# Substitutions in a minibinder against an actinomycete DUF5615 protein

The target is a DUF5615 domain-containing protein from Actinomycetes, or possibly one domain of it: MRFLVDENLSPRVAELLCDKGIDTTHVLDHGLGGSPDTEVSTFAVTERRSIISADSDFTTLLALSRGTAPSLVLLRSGDQLKPDAQAALLLANLPALEDDLEQGVVVSLSTTHVRVRRLPLR

The starting design is a 94-residue minibinder: DDDDVEEEEFDAEKSNLNIEEGAAELAALFQRLLGAGVSERFIARMRRRGEKIEAALAAAEETDDELRKSFRLMRAGFLIVTSKNRIRNRLARQ

Computed backbone of the complex, before any changes:
């Protein structure tokens, strides 16, 4: 499984996932800072990466397009967590979701709650 | 088949899950599944989820960090609850 971390999360999240052997890049690594969400989504599909983000704008894009990709991981309480704790939350949960992420899902993730919705969104 | 499941969730604050009891119930459901003549693909998926549950519980025991322990227990709880539901639904179609 491979990820692209959105601009609203620290590049340190991508670094910490990489340190644990998960192929993860940040939008800034690709010169995509400030890019429209549609461009970031298209790039993620081209690179076969799931998006990790702190906001729901990508969910709206998937719903409107009735898309099956990219898979999306939403951190729902990420603004209260430091990057190290955000990475720990991801590392604890993403390995269990590898098959789902390959098939196309939206994962909403907080410190106490996991929700997995299949794409396309209804 | 998984295509009937549009959404799955686990809420640690609302759940009354006892991990050991839930895992034992899942193991019993899995034994019933083996006798039910369901596809080998479905059996293999449920077996992999069981392996991930064991790994999550072992990882929770390896750390003294309460935050990391709670995240790993949340992963185990999600897999237990959703795997029991998937097996129950599959058995009900038999």
């Amino acid at each position: 499984m491979r990820f692209l971390v959105d601009e609203n999360l620290s590049p340190r999240v991508a670094e910490l996932l990489c340190d644990k052997g998960i192929d993860t890049t940040h939008v800034l690594d690709h010169g995509l800072g400030g890019s429209p969400d549609t461009e970031v989504s298209t790039f993620a599909v081209t690179e076969r990466r799931s998006i990790i983000s702190a906001d729901s704008d990508f969910t709206t894009l998937l719903a409107l397009s009735r898309g099956t990709a990219p898979s999306l991981v939403l951190l729902r309480s990420g603004d209260q967590l430091k990057p190290d704790a955000q990475a720990a939350l991801l590392l604890a949960n993403l390995p269990a979701l590898e098959d789902d992420l390959e098939q196309g899902v939206v994962v909403s993730l907080s410190t106490t709650h996991v929700r997995v919705r299949r794409l396309p969104l209804r | 088949d998984d295509d009937d499941v549009e959404e799955e969730e686990f809420d640690a604050e609302k759940s009354n899950l006892n991990i050991e009891e839930g895992a034992a119930e899942l193991a019993a459901l899995f034994q019933r599944l083996l006798g039910a003549g369901v596809s080998e693909r479905f059996i293999a998926r449920m077996r992999r989820r069981g392996e991930k549950i064991e790994a999550a519980l072992a990882a929770a025991e390896e750390t003294d960090d309460e935050l990391r322990k709670s995240f790993r227990l949340m992963r185990a709880g999600f897999l237990i609850v959703t795997s029991k539901n998937r097996i129950r639904n599959r058995l009900a179609r038999q």

The site combines a helical surface of the target, from Ala85 to Gln103, with the strands and loop from Leu109 to Arg118. The binder's strand pairs with the target's backbone between Thr112 and Arg118, its third helix lies across both parts of the site, and its second helix reaches toward target Asp99.

All structures and binding outcomes here come from computation, not experiment. Each mutant is made from, and compared with, the baseline, meaning the best design so far.

## The third helix and the start of the strand

What does L67E do in the binder's third helix?

It is predicted to weaken binding greatly. Binder Leu67 only grazes target Ala85, yet with glutamate the model cannot place the binder reliably. So light a contact hardly explains the loss, though a charge may be unwelcome in nonpolar surroundings.

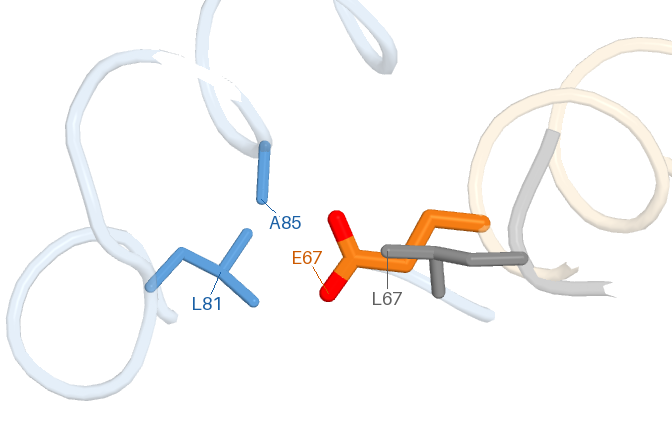
L67E is overlaid on the baseline pose near target Leu81 and Ala85, with the old side chain gray, the new one orange and target residues blue. These views use one predicted model apiece and draw its polar contacts as dashes; the discussion ignores those that don't recur across predictions.

How does R68V+M74I+F78Y fare in the same helix?

This mutant comes out behind in the prediction, with no dependable bound arrangement. In the baseline, binder Arg68 brushes target Ala88, Met74 lies along target Thr111 to Val114, and Phe78 rests against target Leu97, Val114 and Val116. A branched isoleucine or an added hydroxyl could disturb that packing, but the effects are not separated.

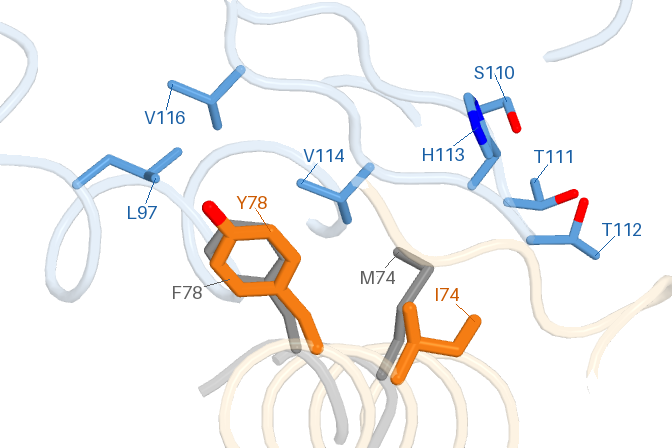
M74I+F78Y is shown with target Leu97, Ser110 to Val114, and Val116.

What about E6D, in the loop before the binder's strand?

Predicted binding is about the same, and the baseline stays. Binder Asp6 keeps the backbone hydrogen bond to target Arg118 and adds a salt bridge to target Arg122, to no evident benefit.

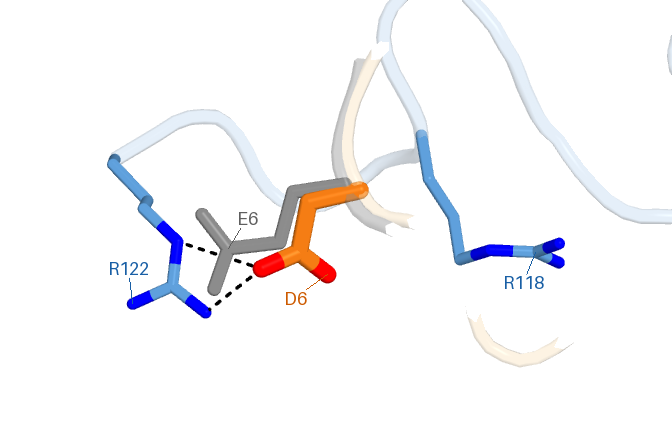
E6D appears beside target Arg118 and Arg122.

What follows from E7Y, on the strand itself?

The modelled interaction gets much weaker. Binder Glu7 lies against target Arg115 and Arg117 and forms a salt bridge with Arg115. Tyrosine cannot offset their positive charge, which may be why this mutant has no settled position on the target.

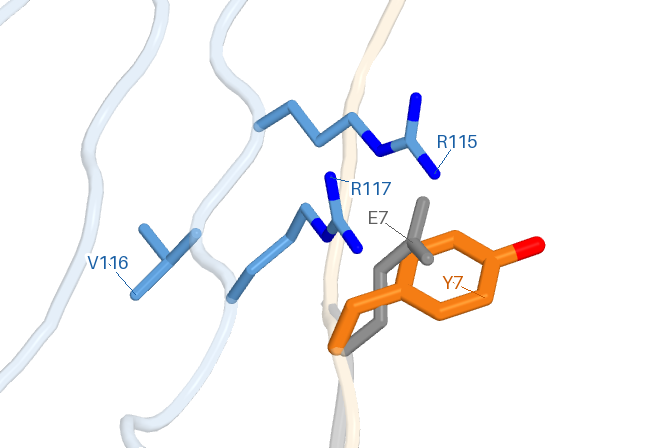
E7Y is drawn with target Arg115, Val116 and Arg117.

What does R68V do alone?

It comes out far ahead in the prediction and becomes the baseline. Binder Val68 only skims target Ala88, as arginine does, while binder Glu6 gains a salt bridge to target Arg122. These contacts do not account for so large a gain, although shedding a long, charged side chain beside a nonpolar surface may contribute. The earlier triple mutant's loss now points to M74I, F78Y or both.

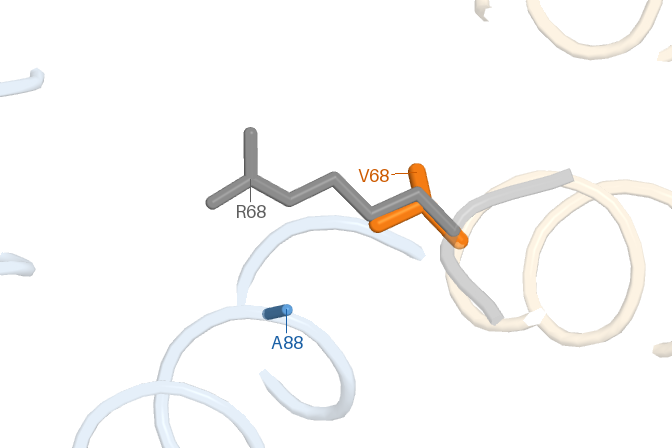
R68V is shown next to target Ala88.

## The strand's flanking loops and the helical face

Where does E6R+E13L+R72E stand?

It is far less likely to bind, by the model, and its placement is uncertain. In the baseline, binder Glu6 bonds to the backbone of target Arg118 and pairs with Arg122, binder Glu13 touches target Thr112, and binder Arg72 just reaches target Ala92. An arginine at position 6 could be repelled by the target's arginines, but the other substitutions may share the blame.

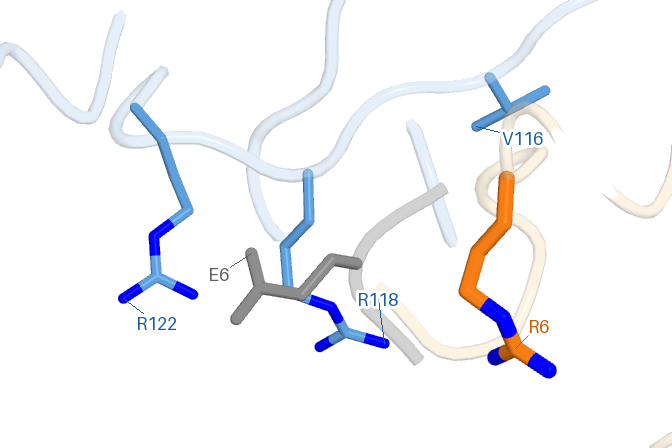
E6R is overlaid on the baseline pose near target Val116, Arg118 and Arg122.

How does the third helix respond to R75F?

The substitution is expected to help, and it is carried forward. Binder Arg75 contacts target Ala96, whereas Phe75 spreads over Asn93, Ala96 and Leu97. Binder Lys52 also settles against target Ala96 and hydrogen-bonds to its backbone. Broader coverage of this largely uncharged patch is a plausible reason for the gain.

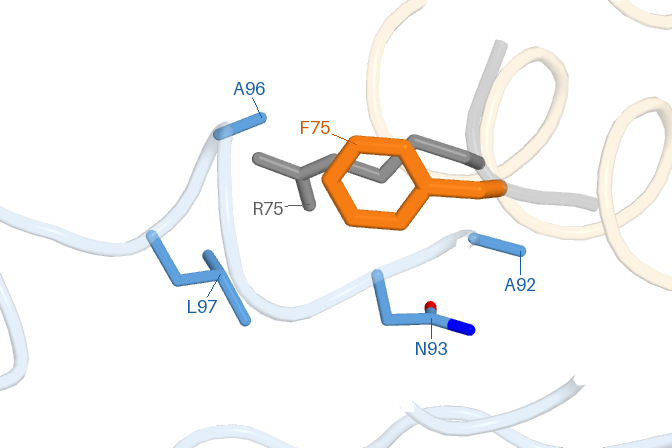
R75F is drawn with target Ala92, Asn93, Ala96 and Leu97.

What happens with E7K+D11L+E13S?

Predicted binding weakens sharply, and no convincing complex emerges. Lysine puts a positive charge where binder Glu7 faces target Arg115 and Arg117, so repulsion is a likely factor. The mutant also replaces binder Asp11, against target His113, and Glu13, against target Thr112, so the charge reversal cannot be singled out.

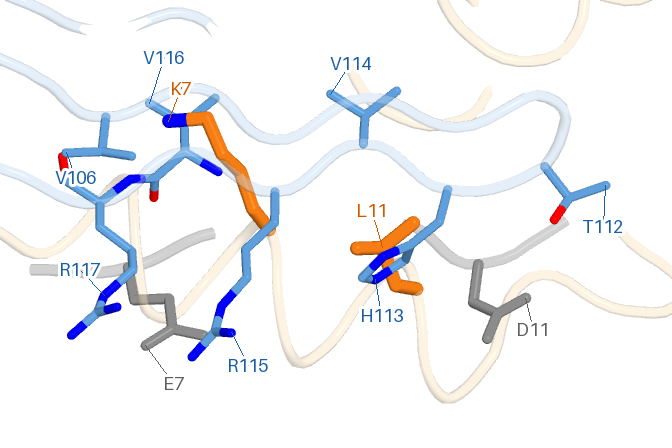
E7K+D11L is overlaid on the baseline pose with target Val106 and Thr112 to Arg117.

And E13D, in the loop after the strand?

The prediction hardly moves, so the baseline keeps Glu13. Aspartate has the same charge and still rests on target Thr112, suggesting that glutamate's extra length matters little here.

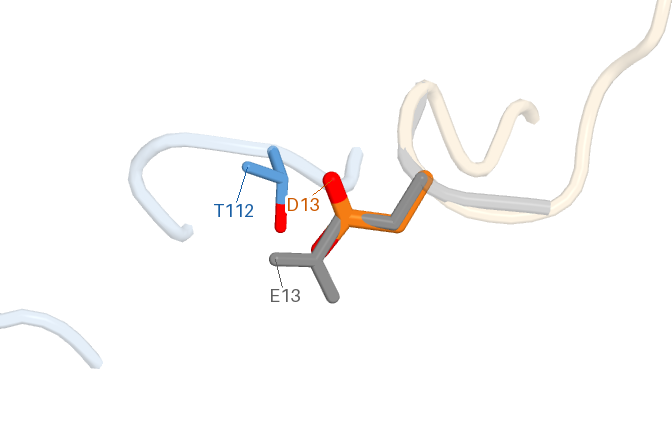
E13D appears next to target Thr112.

What is the effect of E7L+K52R+R86S?

The combination is expected to hurt badly, leaving the binder without a reliable placement. Binder Leu7 cannot form the salt bridge to target Arg115. K52R alters the side chain bonded to target Ala96, and R86S removes a positive charge near target Arg118. No substitution is isolated, but tyrosine, lysine and leucine at position 7 all accompany large losses, which suggests that the acid matters.

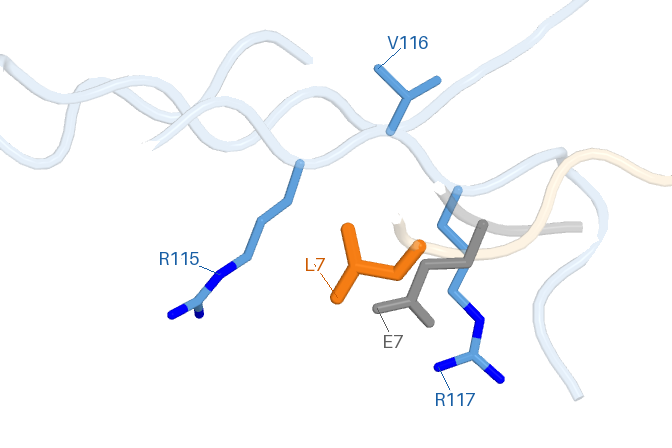
E7L is shown with target Arg115, Val116 and Arg117.

How does E6D+A12L+K52M compare with the baseline?

It falls behind in the prediction. Binder Asp6 and Leu12 preserve the backbone hydrogen bonds to target Arg118 and Thr112, respectively. Binder Met52 still touches target Ala96 but lacks the amino group with which lysine bonds to its backbone. Since E6D alone is neutral in the starting design, that lost bond or the added bulk at position 12 is the likelier cause.

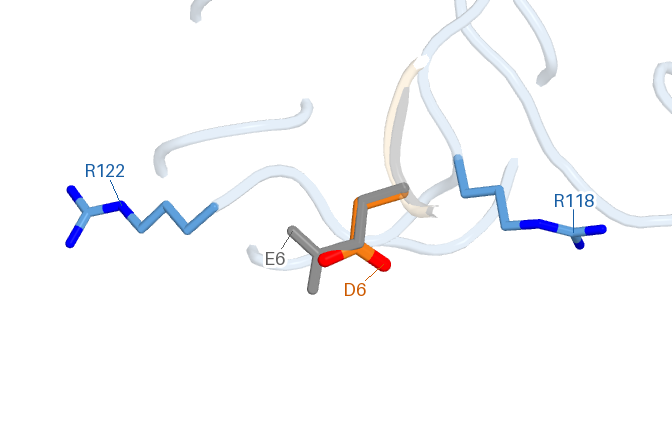
E6D is drawn near target Arg118 and Arg122.

What does E6N change?

The modelled interaction stays about level, and the baseline stands. Binder Asn6 makes the same backbone hydrogen bond to target Arg118 as glutamate, so this position does not seem to need a negative charge.

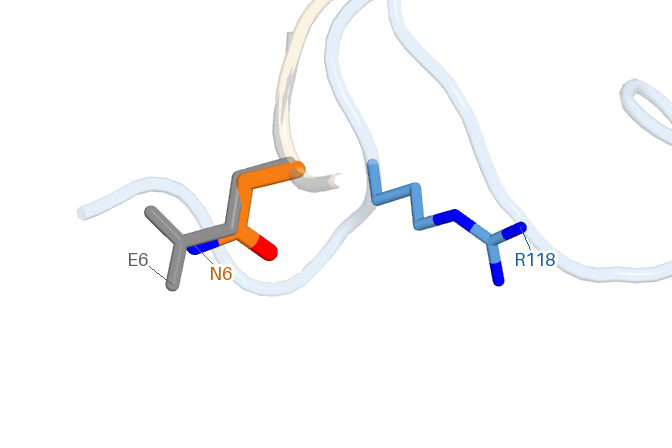
E6N is shown beside target Arg118.

What about E8I, within the strand?

This mutant comes out far behind in the prediction. Binder Glu8 pairs with target Val116 through the backbone, which isoleucine could in principle do too, yet the model finds no trustworthy complex. The contacts leave this loss unexplained.

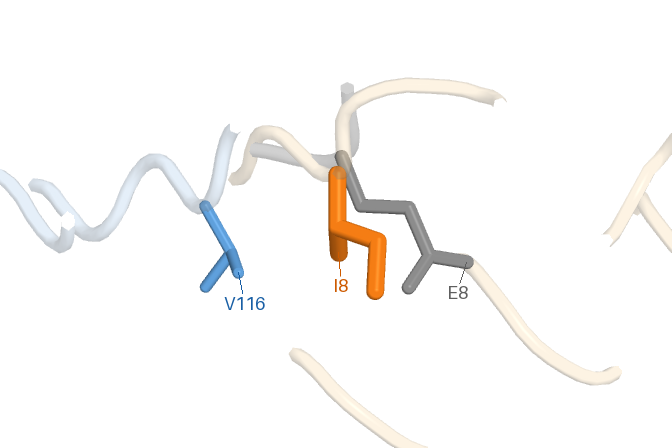
E8I appears with target Val116.

## The binder's helices and the end of the strand

How does F71M+F75S+K84M fare in the third helix?

The modelled interaction gets much stronger, and this mutant becomes the baseline. Binder Met71 keeps phenylalanine's contacts with target Ala88 and Leu89 but gives up Thr111. Binder Ser75 leaves target Ala96 and Leu97, stays against Asn93 and hydrogen-bonds to the backbone of Ala92. Position 84 has no lasting target contact before or after.

Elsewhere, binder Lys52 shifts its packing and hydrogen bond from target Ala96 to Pro95, and binder Glu8 comes near the like-charged target Asp100. A flexible methionine and a small serine may let the helix seat better, but no single substitution can take the credit.

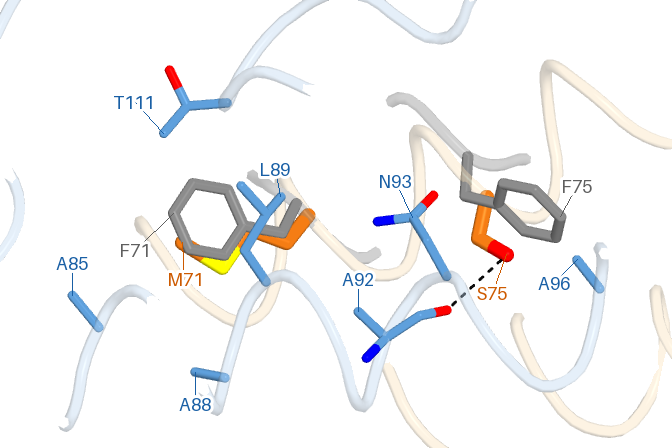
F71M+F75S is drawn with target Ala85, Ala88, Leu89, Ala92, Asn93, Ala96 and Thr111.

Where does D11S+M71Y+L79V land?

It roughly ties in the prediction and is not kept. Binder Ser11 has only faint contact with target His113 and Thr112, and Val79 meets target Ala96 more lightly than leucine does. Meanwhile binder Tyr71 adds target Thr111 to Ala88 and Leu89, and binder Glu9 and Lys52 gain packing against target His113 and Ala96, respectively. The gains and losses may cancel.

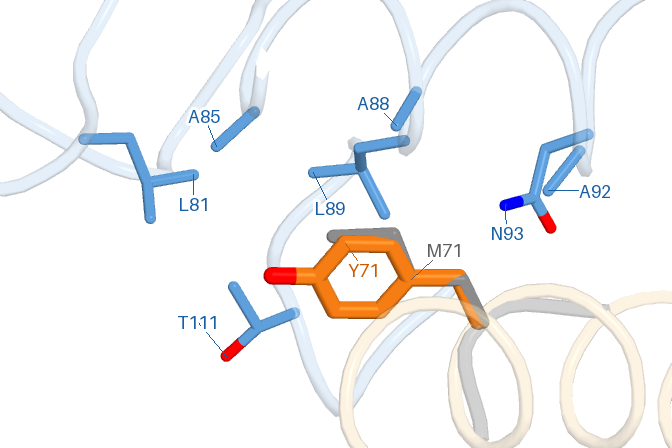
M71Y is shown among target residues including Ala88, Leu89, Ala92 and Thr111.

What does D11N do?

Predicted binding is essentially unchanged, so Asp11 stays. Asparagine is similar in shape and lies against target His113 as aspartate does, suggesting that this contact does not depend on charge.

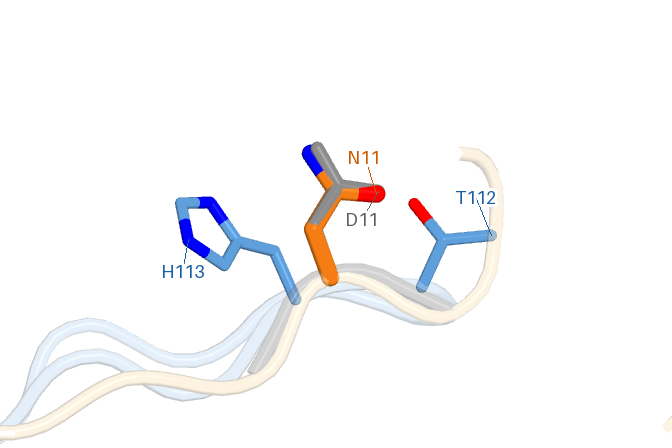
D11N appears beside target Thr112 and His113.

What comes of R45S+E61R+V81L, across the second and third helices?

By the model, this mutant is about as likely to bind as the baseline, which is retained. Binder Arg45 makes glancing contact with target Asp99 and Gln103, and serine loses it at little apparent cost. Binder positions 61 and 81 have no persistent target contact in either design.

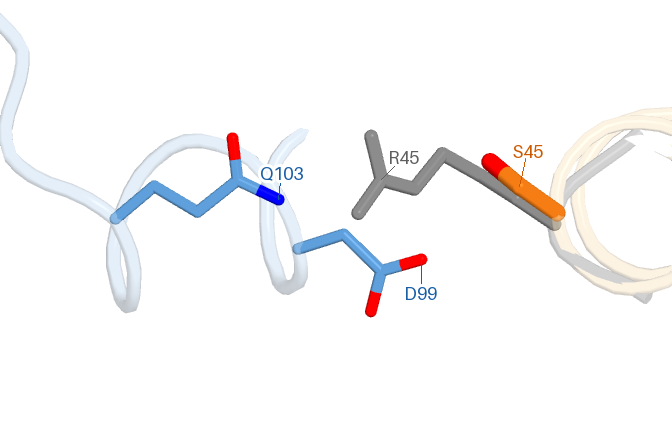
R45S is drawn near target Asp99 and Gln103.

## The whole interface

The best design carries R68V+F71M+R75S+K84M relative to the start and comes out far ahead of it in the prediction, with a confidently modelled interface: DDDDVEEEEFDAEKSNLNIEEGAAELAALFQRLLGAGVSERFIARMRRRGEKIEAALAAAEETDDELVKSMRLMSAGFLIVTSMNRIRNRLARQ

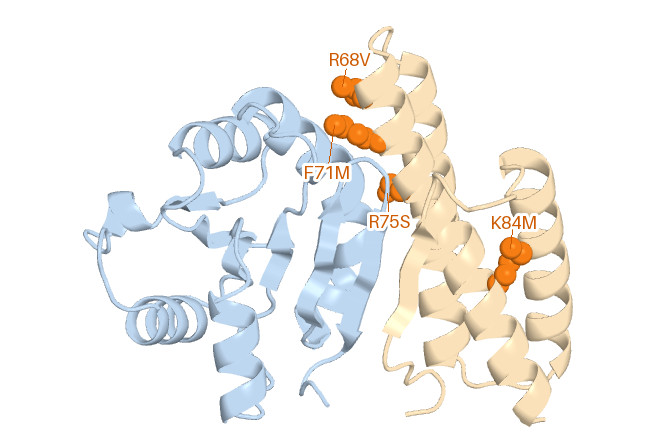
The final complex is shown with the target pale blue, the binder pale orange and the side chains that differ from the start as orange spheres.

What does this target want from a binder?

The predictions favor a binder strand and flanking loops whose positions 6, 8, 10 and 12 bond to the backbone of target Arg118, Val116, Val114 and Thr112. They favor glutamate at binder position 7, facing target Arg115 and Arg117, and glutamate over isoleucine at 8. Positions 6, 11 and 13 tolerate similar polar side chains.

On the third helix, they favor nonpolar residues at 67 and 68, with Met74 against target Thr111 to Val114 and Phe78 against target Leu97, Val114 and Val116. Position 71 covers target Ala88 and Leu89 with methionine or an aromatic ring. The best combination puts a small hydrogen-bond donor, Ser75, by the backbone of target Ala92. In that design, binder Arg48, Lys52 and Arg86 also form salt bridges with target Asp99, Glu98 and Asp100, respectively, though none is tested alone.

The predictions argue most clearly against replacing binder Glu7 with a nonacidic residue, putting isoleucine at 8 or placing an acid at 67. With less certainty, because the evidence comes from combined substitutions, they also discourage a positive charge at 6, disturbing Met74 and Phe78 together, and enlarging Ala12 while removing Lys52's hydrogen bond.